Tuning a nanobody against a Uma2 family endonuclease

The target is a Uma2 family endonuclease from Chloroflexota, possibly one domain of the full protein: MVTLARSTVARPDARPGQSSPERLLVGRLRLDLSAFGIDPTAPDFAERFFKMANDNEPYTFEYSGNGELIVMPPAGWESNIGENETNADLAIWRRENGGYACSQNVQFQLPSGAVYIPDAAWITQERYDALRTGEYASTISGAPDFVVEVRSRTDRLAAGLAKMEEWMDGGSRLGWYINPYERRVHVFRAGREIEVLDDPETLTGEDVLPGFVLEVRRLVFARYDELNDNGD

The starting binder is a nanobody (VHH) of 118 residues: EVQLVESGGGLVQPGGSLRLSCTASGMDSIGSVMGWYRQAPGNQRELAATIGSFGSTNYADSVKGRFTISRDKNTVYLQMNSLKPEDTAVYYCHLAANDYGSGYTFYWGQGTQVTVSS

Computed backbone of the complex, before any changes:
Amino acid sequence: MVTLARSTVARPDARPGQSSPERLLVGRLRLDLSAFGIDPTAPDFAERFFKMANDNEPYTFEYSGNGELIVMPPAGWESNIGENETNADLAIWRRENGGYACSQNVQFQLPSGAVYIPDAAWITQERYDALRTGEYASTISGAPDFVVEVRSRTDRLAAGLAKMEEWMDGGSRLGWYINPYERRVHVFRAGREIEVLDDPETLTGEDVLPGFVLEVRRLVFARYDELNDNGD
Amino acid sequence: EVQLVESGGGLVQPGGSLRLSCTASGMDSIGSVMGWYRQAPGNQRELAATIGSFGSTNYADSVKGRFTISRDKNTVYLQMNSLKPEDTAVYYCHLAANDYGSGYTFYWGQGTQVTVSS
Repeated sequence: MVTLARSTVARPDARPGQSSPERLLVGRLRLDLSAFGIDPTAPDFAERFFKMANDNEPYTFEYSGNGELIVMPPAGWESNIGENETNADLAIWRRENGGYACSQNVQFQLPSGAVYIPDAAWITQERYDALRTGEYASTISGAPDFVVEVRSRTDRLAAGLAKMEEWMDGGSRLGWYINPYERRVHVFRAGREIEVLDDPETLTGEDVLPGFVLEVRRLVFARYDELNDNGD
Repeated sequence: EVQLVESGGGLVQPGGSLRLSCTASGMDSIGSVMGWYRQAPGNQRELAATIGSFGSTNYADSVKGRFTISRDKNTVYLQMNSLKPEDTAVYYCHLAANDYGSGYTFYWGQGTQVTVSS
């Protein structure tokens, strides 16, 4: 039962200034809860958040550093293309190089208390070993060492870049924001200015993922171009 | 070793301003969140403001619009305007540093007193 969705999703009759119901159903819902006194740094917040998220499938949930609850509908098949290609190559690379790679709904909690789910992520073998031998938690503490976010059709660019900044401020060493609709990648490197790549042929894991290469033009951008051609 | 050196506290009248600063030494600024927590007598320590090395900020509701946090590498500044008696507290510099492979390490300054009274 989706009790929250009934009270916050567009009603048939007139929410002046609200987007059409179809846009709300296919896009992210962002609720500014900063005035509600929620402390995301409380010791049990991530566990309570994980349980709330699990109780409300099929939606996924994030909590930003600025107190926004973000509700995401199930991903459409189109938005999955970049994520799938990235995760496939990362999983192959990880088999030979170690660490932990994830392509599932794995929650990470940042020092700010923010709870995010990356489109693809990797952590070092050392961190993975600590998780295996430590007290069980369903949420991983700290940003992944490598993080990827793929822009969906309905995402605002500014919001996606802000999320990447939170990842980097949480400790990620290398991050990719892949924007297939503009054939553009924002590369985030710890301690360096953001680099913007226009229609790059490849992306590399650099010193963070030695030898990792994603053929982003062929495997991602070209696939999205086919969709655009079909869609007018 | 990591050290946090705070400055800028003091006594001001209501409506006045103070600027706090804190410098972290002995660490790389990359992947860190710095800022200020405060503790009034009889209360728990609470967030005032934080800022990451890429510029993401977080403010307590009670200080939004009056406090502005900024950062230059390993030095963080808190500009406190329109101060109220309720802002009277010990302000602690805070650093959350990613230890890359060992998780997070949290550091606290010794605290600087801010007193707002006529």

Residues are numbered sequentially along each chain, not by an antibody scheme. Every structure and binding outcome here comes from computation, with nothing measured in the laboratory.

The site includes a target helix bearing E165, M168 and D169, along with nearby loops. From the binder's CDR2, S53, F54 and S56 hydrogen-bond to target D169, and N58 to the backbone of target G65. From CDR3, N98, Y100 and Y104 bond to the target backbone at G170, G171 and A143. In CDR1, I30 rests against target A190 and G191. Each round tests one binder mutation against the template, the best design so far.

1. Changing N to D at position 58, in CDR2, is disfavored by the calculation. N58 hydrogen-bonds to the backbone of target G65, whereas the mutant cannot be placed reliably. Aspartate has a similar shape but lacks the amide hydrogens and adds a negative charge, probably a poor match for a backbone carbonyl.

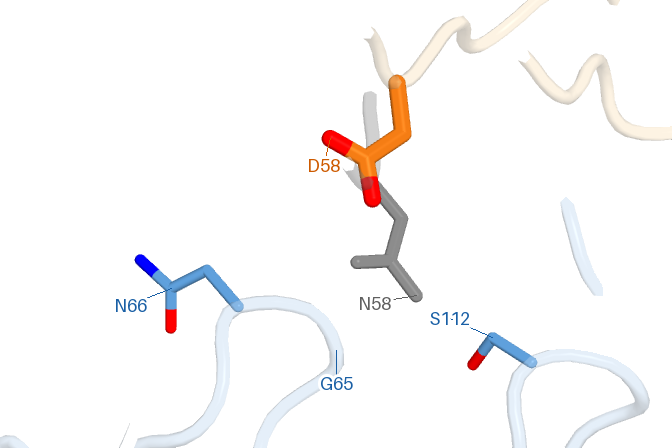
N to D at position 58 near target G65, N66 and S112, with the old side chain gray, the new one orange and target residues blue. The close-ups each come from a single predicted structure, whose polar contacts are dashed; the text counts only contacts that most of the models share.

2. S to R at position 56, also in CDR2, gives a predicted loss. S56 bonds to target D169 through both backbone and side chain. Arginine might seem a natural partner for an acidic helix, yet no dependable pose emerges. Its length may be unworkable where a short hydroxyl already reaches the carboxylate.

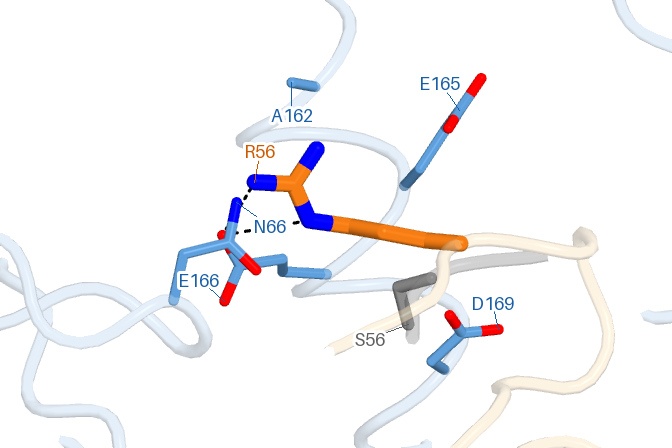
S to R at position 56, with target E165, E166 and D169.

3. G to I at position 101, in CDR3, is predicted to be tolerated, with no real gain. The glycine only grazes target R127. Isoleucine packs against E126 in the same helix, but binder F54 stops packing on target D169, so the changes may cancel. The template is unchanged.

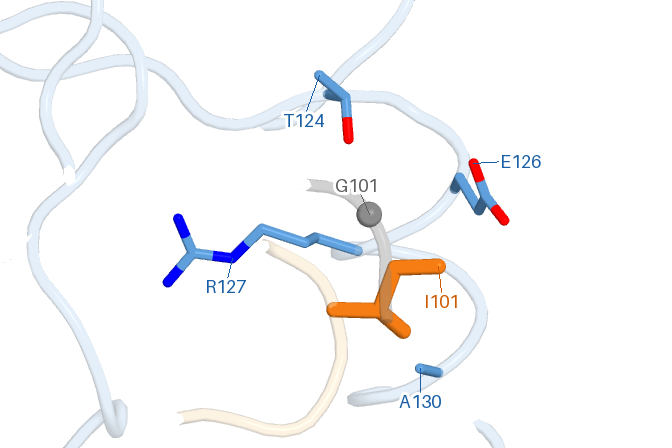
G to I at position 101, with target E126, R127 and A130.

4. Replacing Y with H at position 104, in CDR3, is predicted to destabilize the complex. Y104 lies against target P111 and G142 and bonds to the backbone of A143 and G170. The mutant's placement is uncertain, but a smaller, more polar ring would plausibly cover this surface less well.

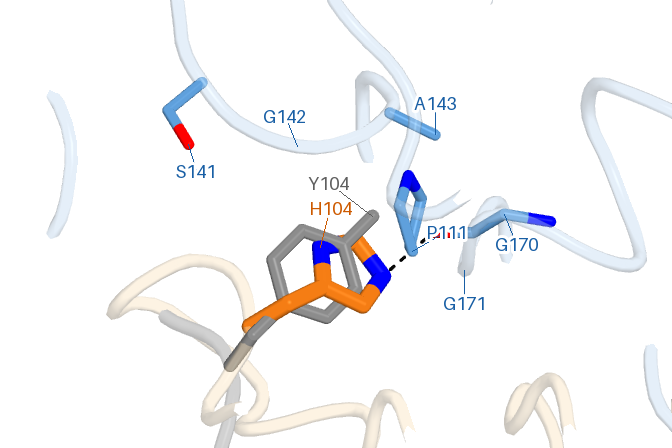
Y to H at position 104, with target P111, G142, A143 and G170.

5. The calculation disfavors S to T at position 53, in CDR2. S53 engages target D169 with its backbone and its hydroxyl, while the threonine version yields no trustworthy complex. Since the hydroxyl is retained, the likely problem is the added methyl group, branching close to the backbone.

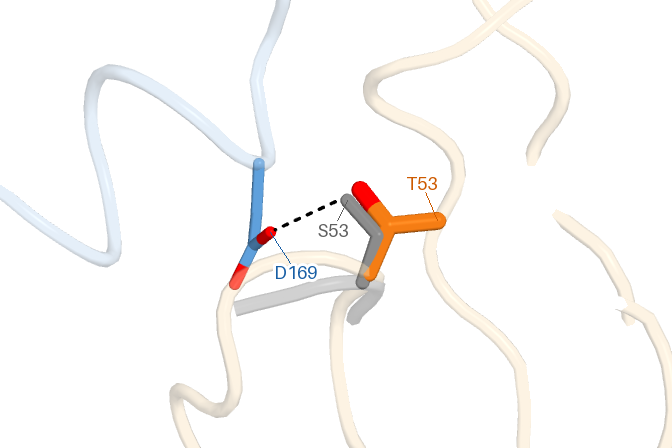
S to T at position 53, with target D169.

6. G to Y at position 101 brings a large predicted gain. Where glycine hardly meets target R127, tyrosine packs on both E126 and R127, its broad ring presumably covering their aliphatic stems better than isoleucine can. The pose also shifts: binder S32 gains contacts with target P111 and the D169 backbone, and binder R45 forms a salt bridge with target D39. The benefit may therefore extend beyond the ring. This mutant becomes the template.

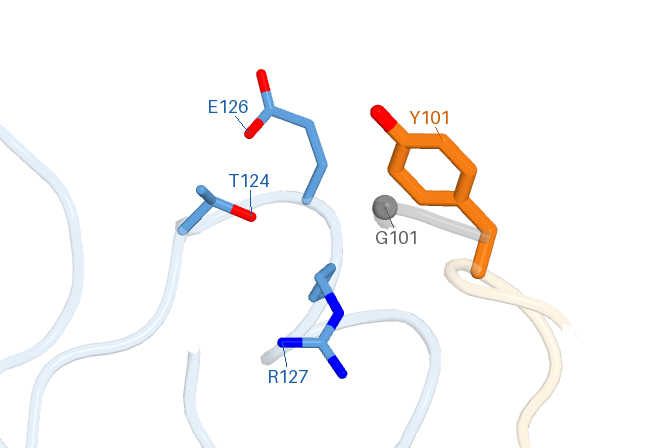
G to Y at position 101, with target T124, E126 and R127.

7. S to N at position 32, in CDR1, is predicted to be neutral. S32 packs on target P111 and bonds to the D169 backbone, whereas N32 contacts D169 backbone to backbone. Elsewhere, binder G55 and N58 gain hydrogen bonds, while the R45 salt bridge and some packing on target G65 and N66 disappear. The exchanges appear to balance, and serine stays.

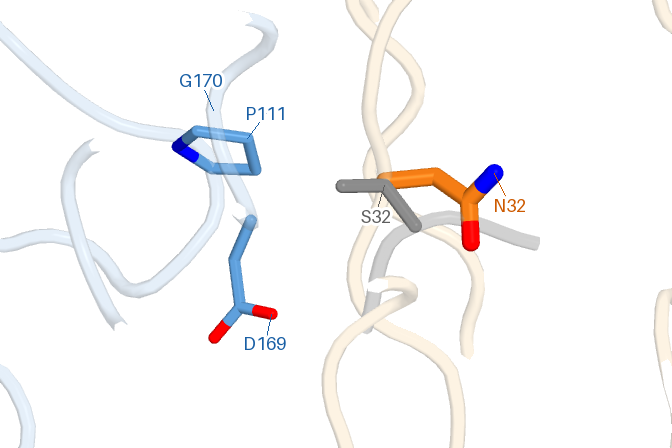
S to N at position 32, with target P111, D169 and G170.

8. G to V at position 52, in CDR2, is predicted to be severely damaging. G52 only brushes target D169, which might suggest space to fill, but the valine mutant finds no convincing pose. A side chain here may crowd the neighboring residues that hold D169, or distort their loop.

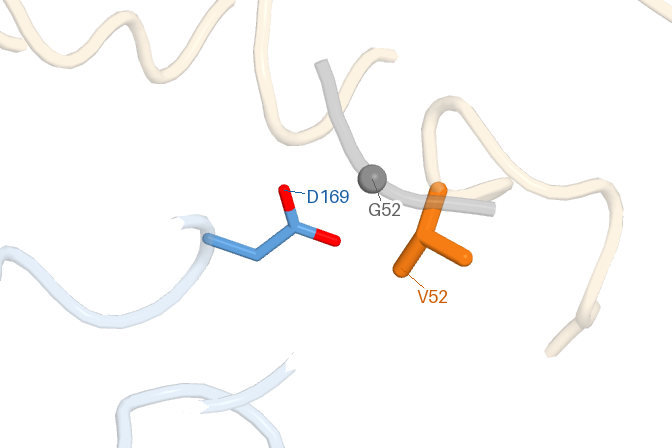
G to V at position 52, with target D169.

9. With G to Y at position 52, the predicted loss is large. Tyrosine trades glycine's faint contact with target D169 for packing on E166, and the binder shifts. S53 gains a bond to D169, but F54 loses its own, framework L47 leaves target N66, and the R45 salt bridge breaks. The ring seems to fit only by displacing the binder.

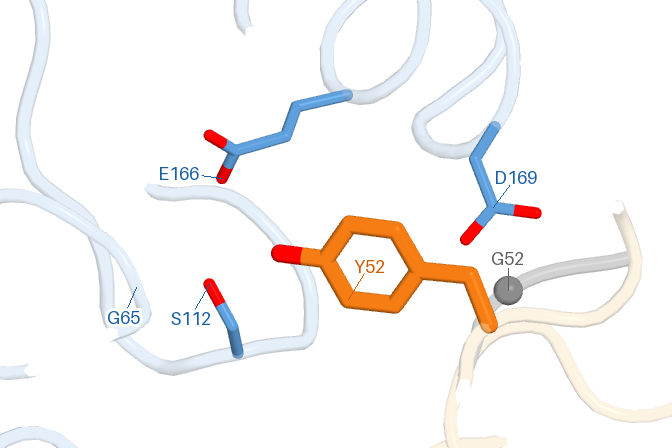
G to Y at position 52, with target E166 and D169.

10. Y to R at position 104 is disfavored by the calculation. In the current template, Y104 packs on target L110, P111, S141 and G142. Arginine keeps the first two and adds packing and a hydrogen bond with Q109, but abandons S141 and G142. The pose shifts, and binder S32 and V33 come off P111. A flexible, charged chain appears to substitute poorly for a flat ring.

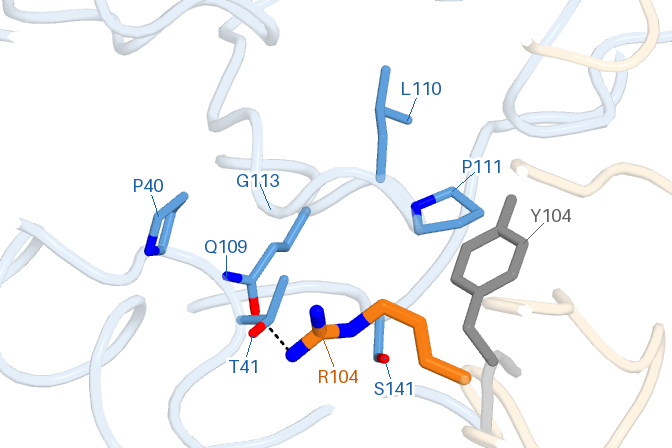
Y to R at position 104, with target Q109, L110, P111 and S141.

11. S to I at position 53 is predicted to destabilize the complex greatly. S53 now holds target D169 through its backbone alone, yet the mutant has no reliable placement. Isoleucine branches near the backbone as threonine does, so both results suggest that there is little room beside D169.

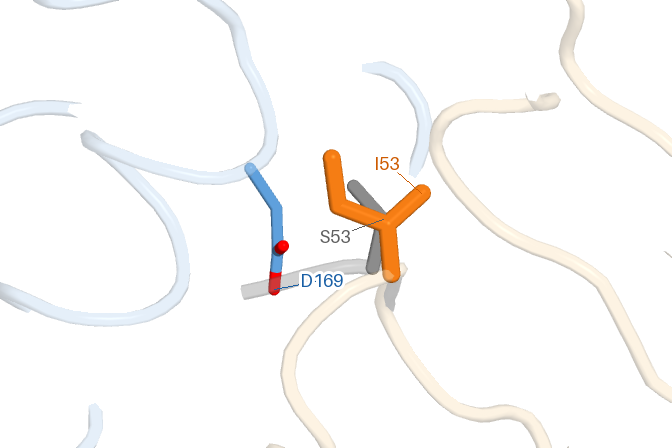
S to I at position 53, with the mutant laid onto the template's pose beside target D169.

12. Y to F at position 104 is predicted to be advantageous. Phenylalanine keeps tyrosine's packing on target L110, P111, S141 and G142 and extends it to Q109. Binder Y100 gains contact with target R173, although the R45 salt bridge is lost. Since the pose shift in round 6, the tyrosine hydroxyl has had no hydrogen bond to the target, so removing it plausibly avoids burying an unpaired polar group. F104 joins Y101 in the template.

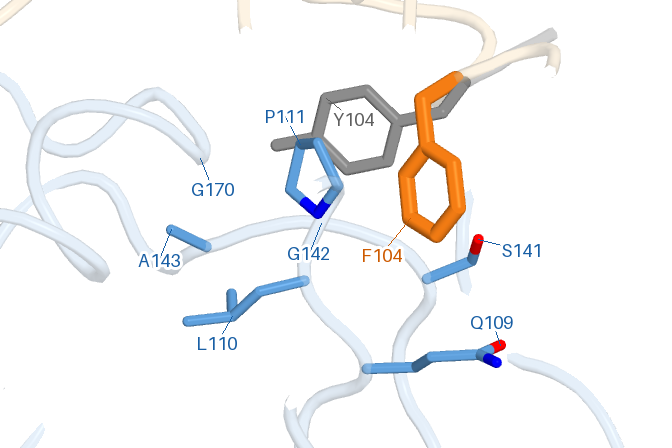
Y to F at position 104, with target Q109, L110, P111, S141 and G142.

13. The calculation strongly disfavors G to I at position 52. Unlike the barely engaged glycine, isoleucine packs on target E165, E166 and D169, and binder S53 and S56 gain hydrogen bonds. However, binder F54 loses its bond to D169 and its packing on target F188 and I194. Added bulk again seems to unseat CDR2, at a cost the new contacts do not repay.

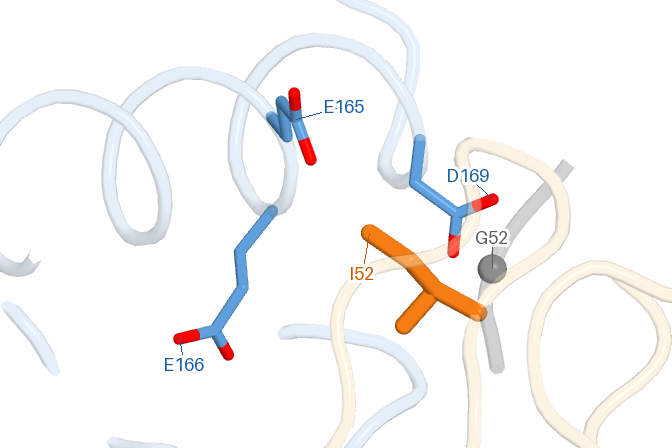
G to I at position 52, with target E165, E166 and D169.

14. S to T at position 32 makes no appreciable predicted difference. Threonine gives up serine's packing on target P111 and its bond to the D169 backbone, and binder F54 loses the same contacts as in round 13. Binder V33 and F54 now pack on D169, and the R45 salt bridge returns. The contacts alone do not explain why this trade comes out even. S32 is kept.

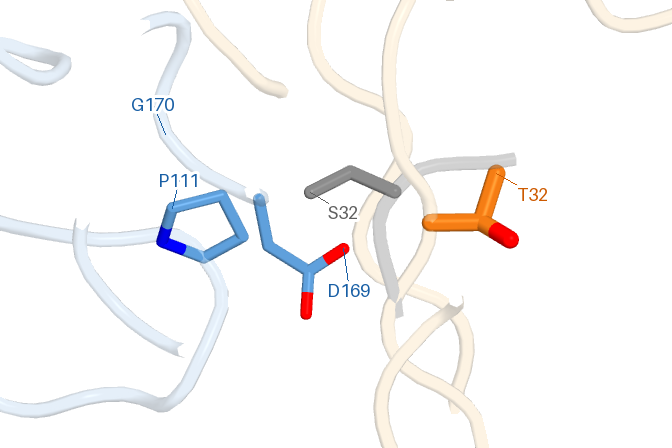
S to T at position 32, with target P111, D169 and G170.

15. N to Q at position 58 is predicted to be tolerated, without improving on the template. Both amides pack on target G65 and N66 and bond to the N66 backbone, though the mutant loses some packing elsewhere, at binder V33, L47 and Y100. Alongside round 1, this suggests that a neutral amide matters more than its exact length. N58 remains.

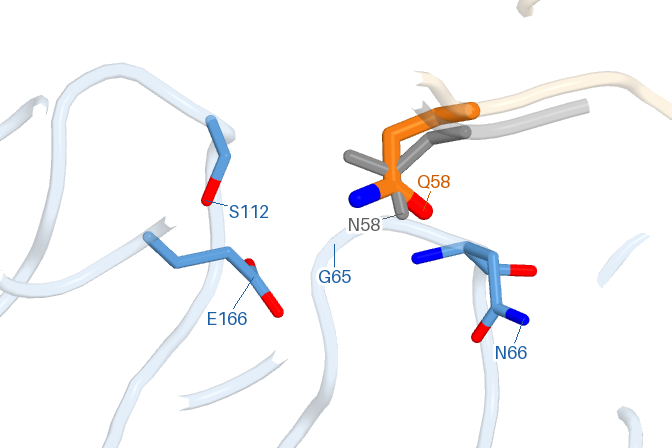
N to Q at position 58, with target G65 and N66.

16. F to K at position 106, in CDR3, produces a large predicted loss. F106 spans target T41 and P111. Lysine packs on T41 and bonds to its backbone but leaves P111, as does binder S32. New hydrogen bonds from binder S53 and N58 do not compensate, probably because the proline is better covered by a nonpolar ring.

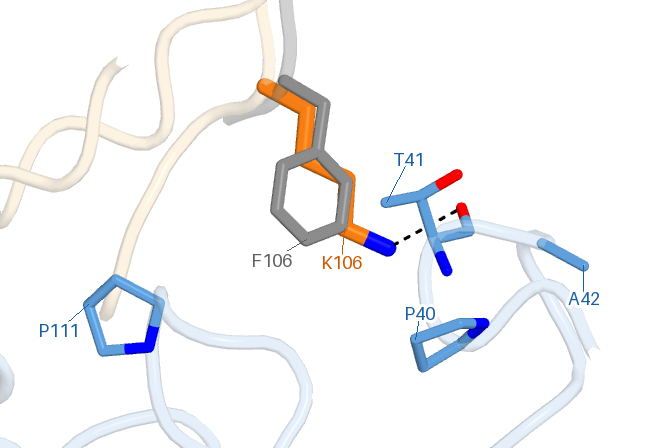
F to K at position 106, with target T41 and P111.

The best design overall comes from round 12 and carries G to Y at position 101 and Y to F at position 104. Its interface is modelled with confidence, and it is predicted to bind far better than the start: EVQLVESGGGLVQPGGSLRLSCTASGMDSIGSVMGWYRQAPGNQRELAATIGSFGSTNYADSVKGRFTISRDKNTVYLQMNSLKPEDTAVYYCHLAANDYYSGFTFYWGQGTQVTVSS

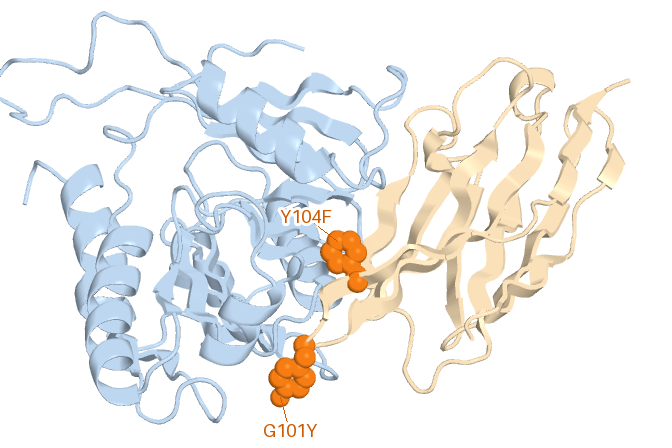
The final complex, with the target pale blue, the binder pale orange and the mutated side chains as orange spheres.

For this target, the predictions favor aromatic rings in CDR3. Tyrosine at binder position 101 lies against target E126, where isoleucine brings no gain. Phenylalanine at 104 covers target Q109 to P111, S141 and G142, and F106 spans T41 and P111. Histidine or arginine at 104 and lysine at 106 are predicted to weaken binding. Binder N98 and Y100, never varied, add hydrogen bonds to target G170, R127 and D145.

Around target D169, the predictions favor a compact CDR2: glycine at 52 and serine at 53 and 56, with F54 resting on target E165, M168, F188 and I194. They argue against side chains at 52, branching at 53 and arginine at 56. Position 58 suits a neutral amide beside target G65 and N66, rather than aspartate, while position 32 accepts serine, asparagine or threonine. Throughout, an extra contact is best judged by what it displaces.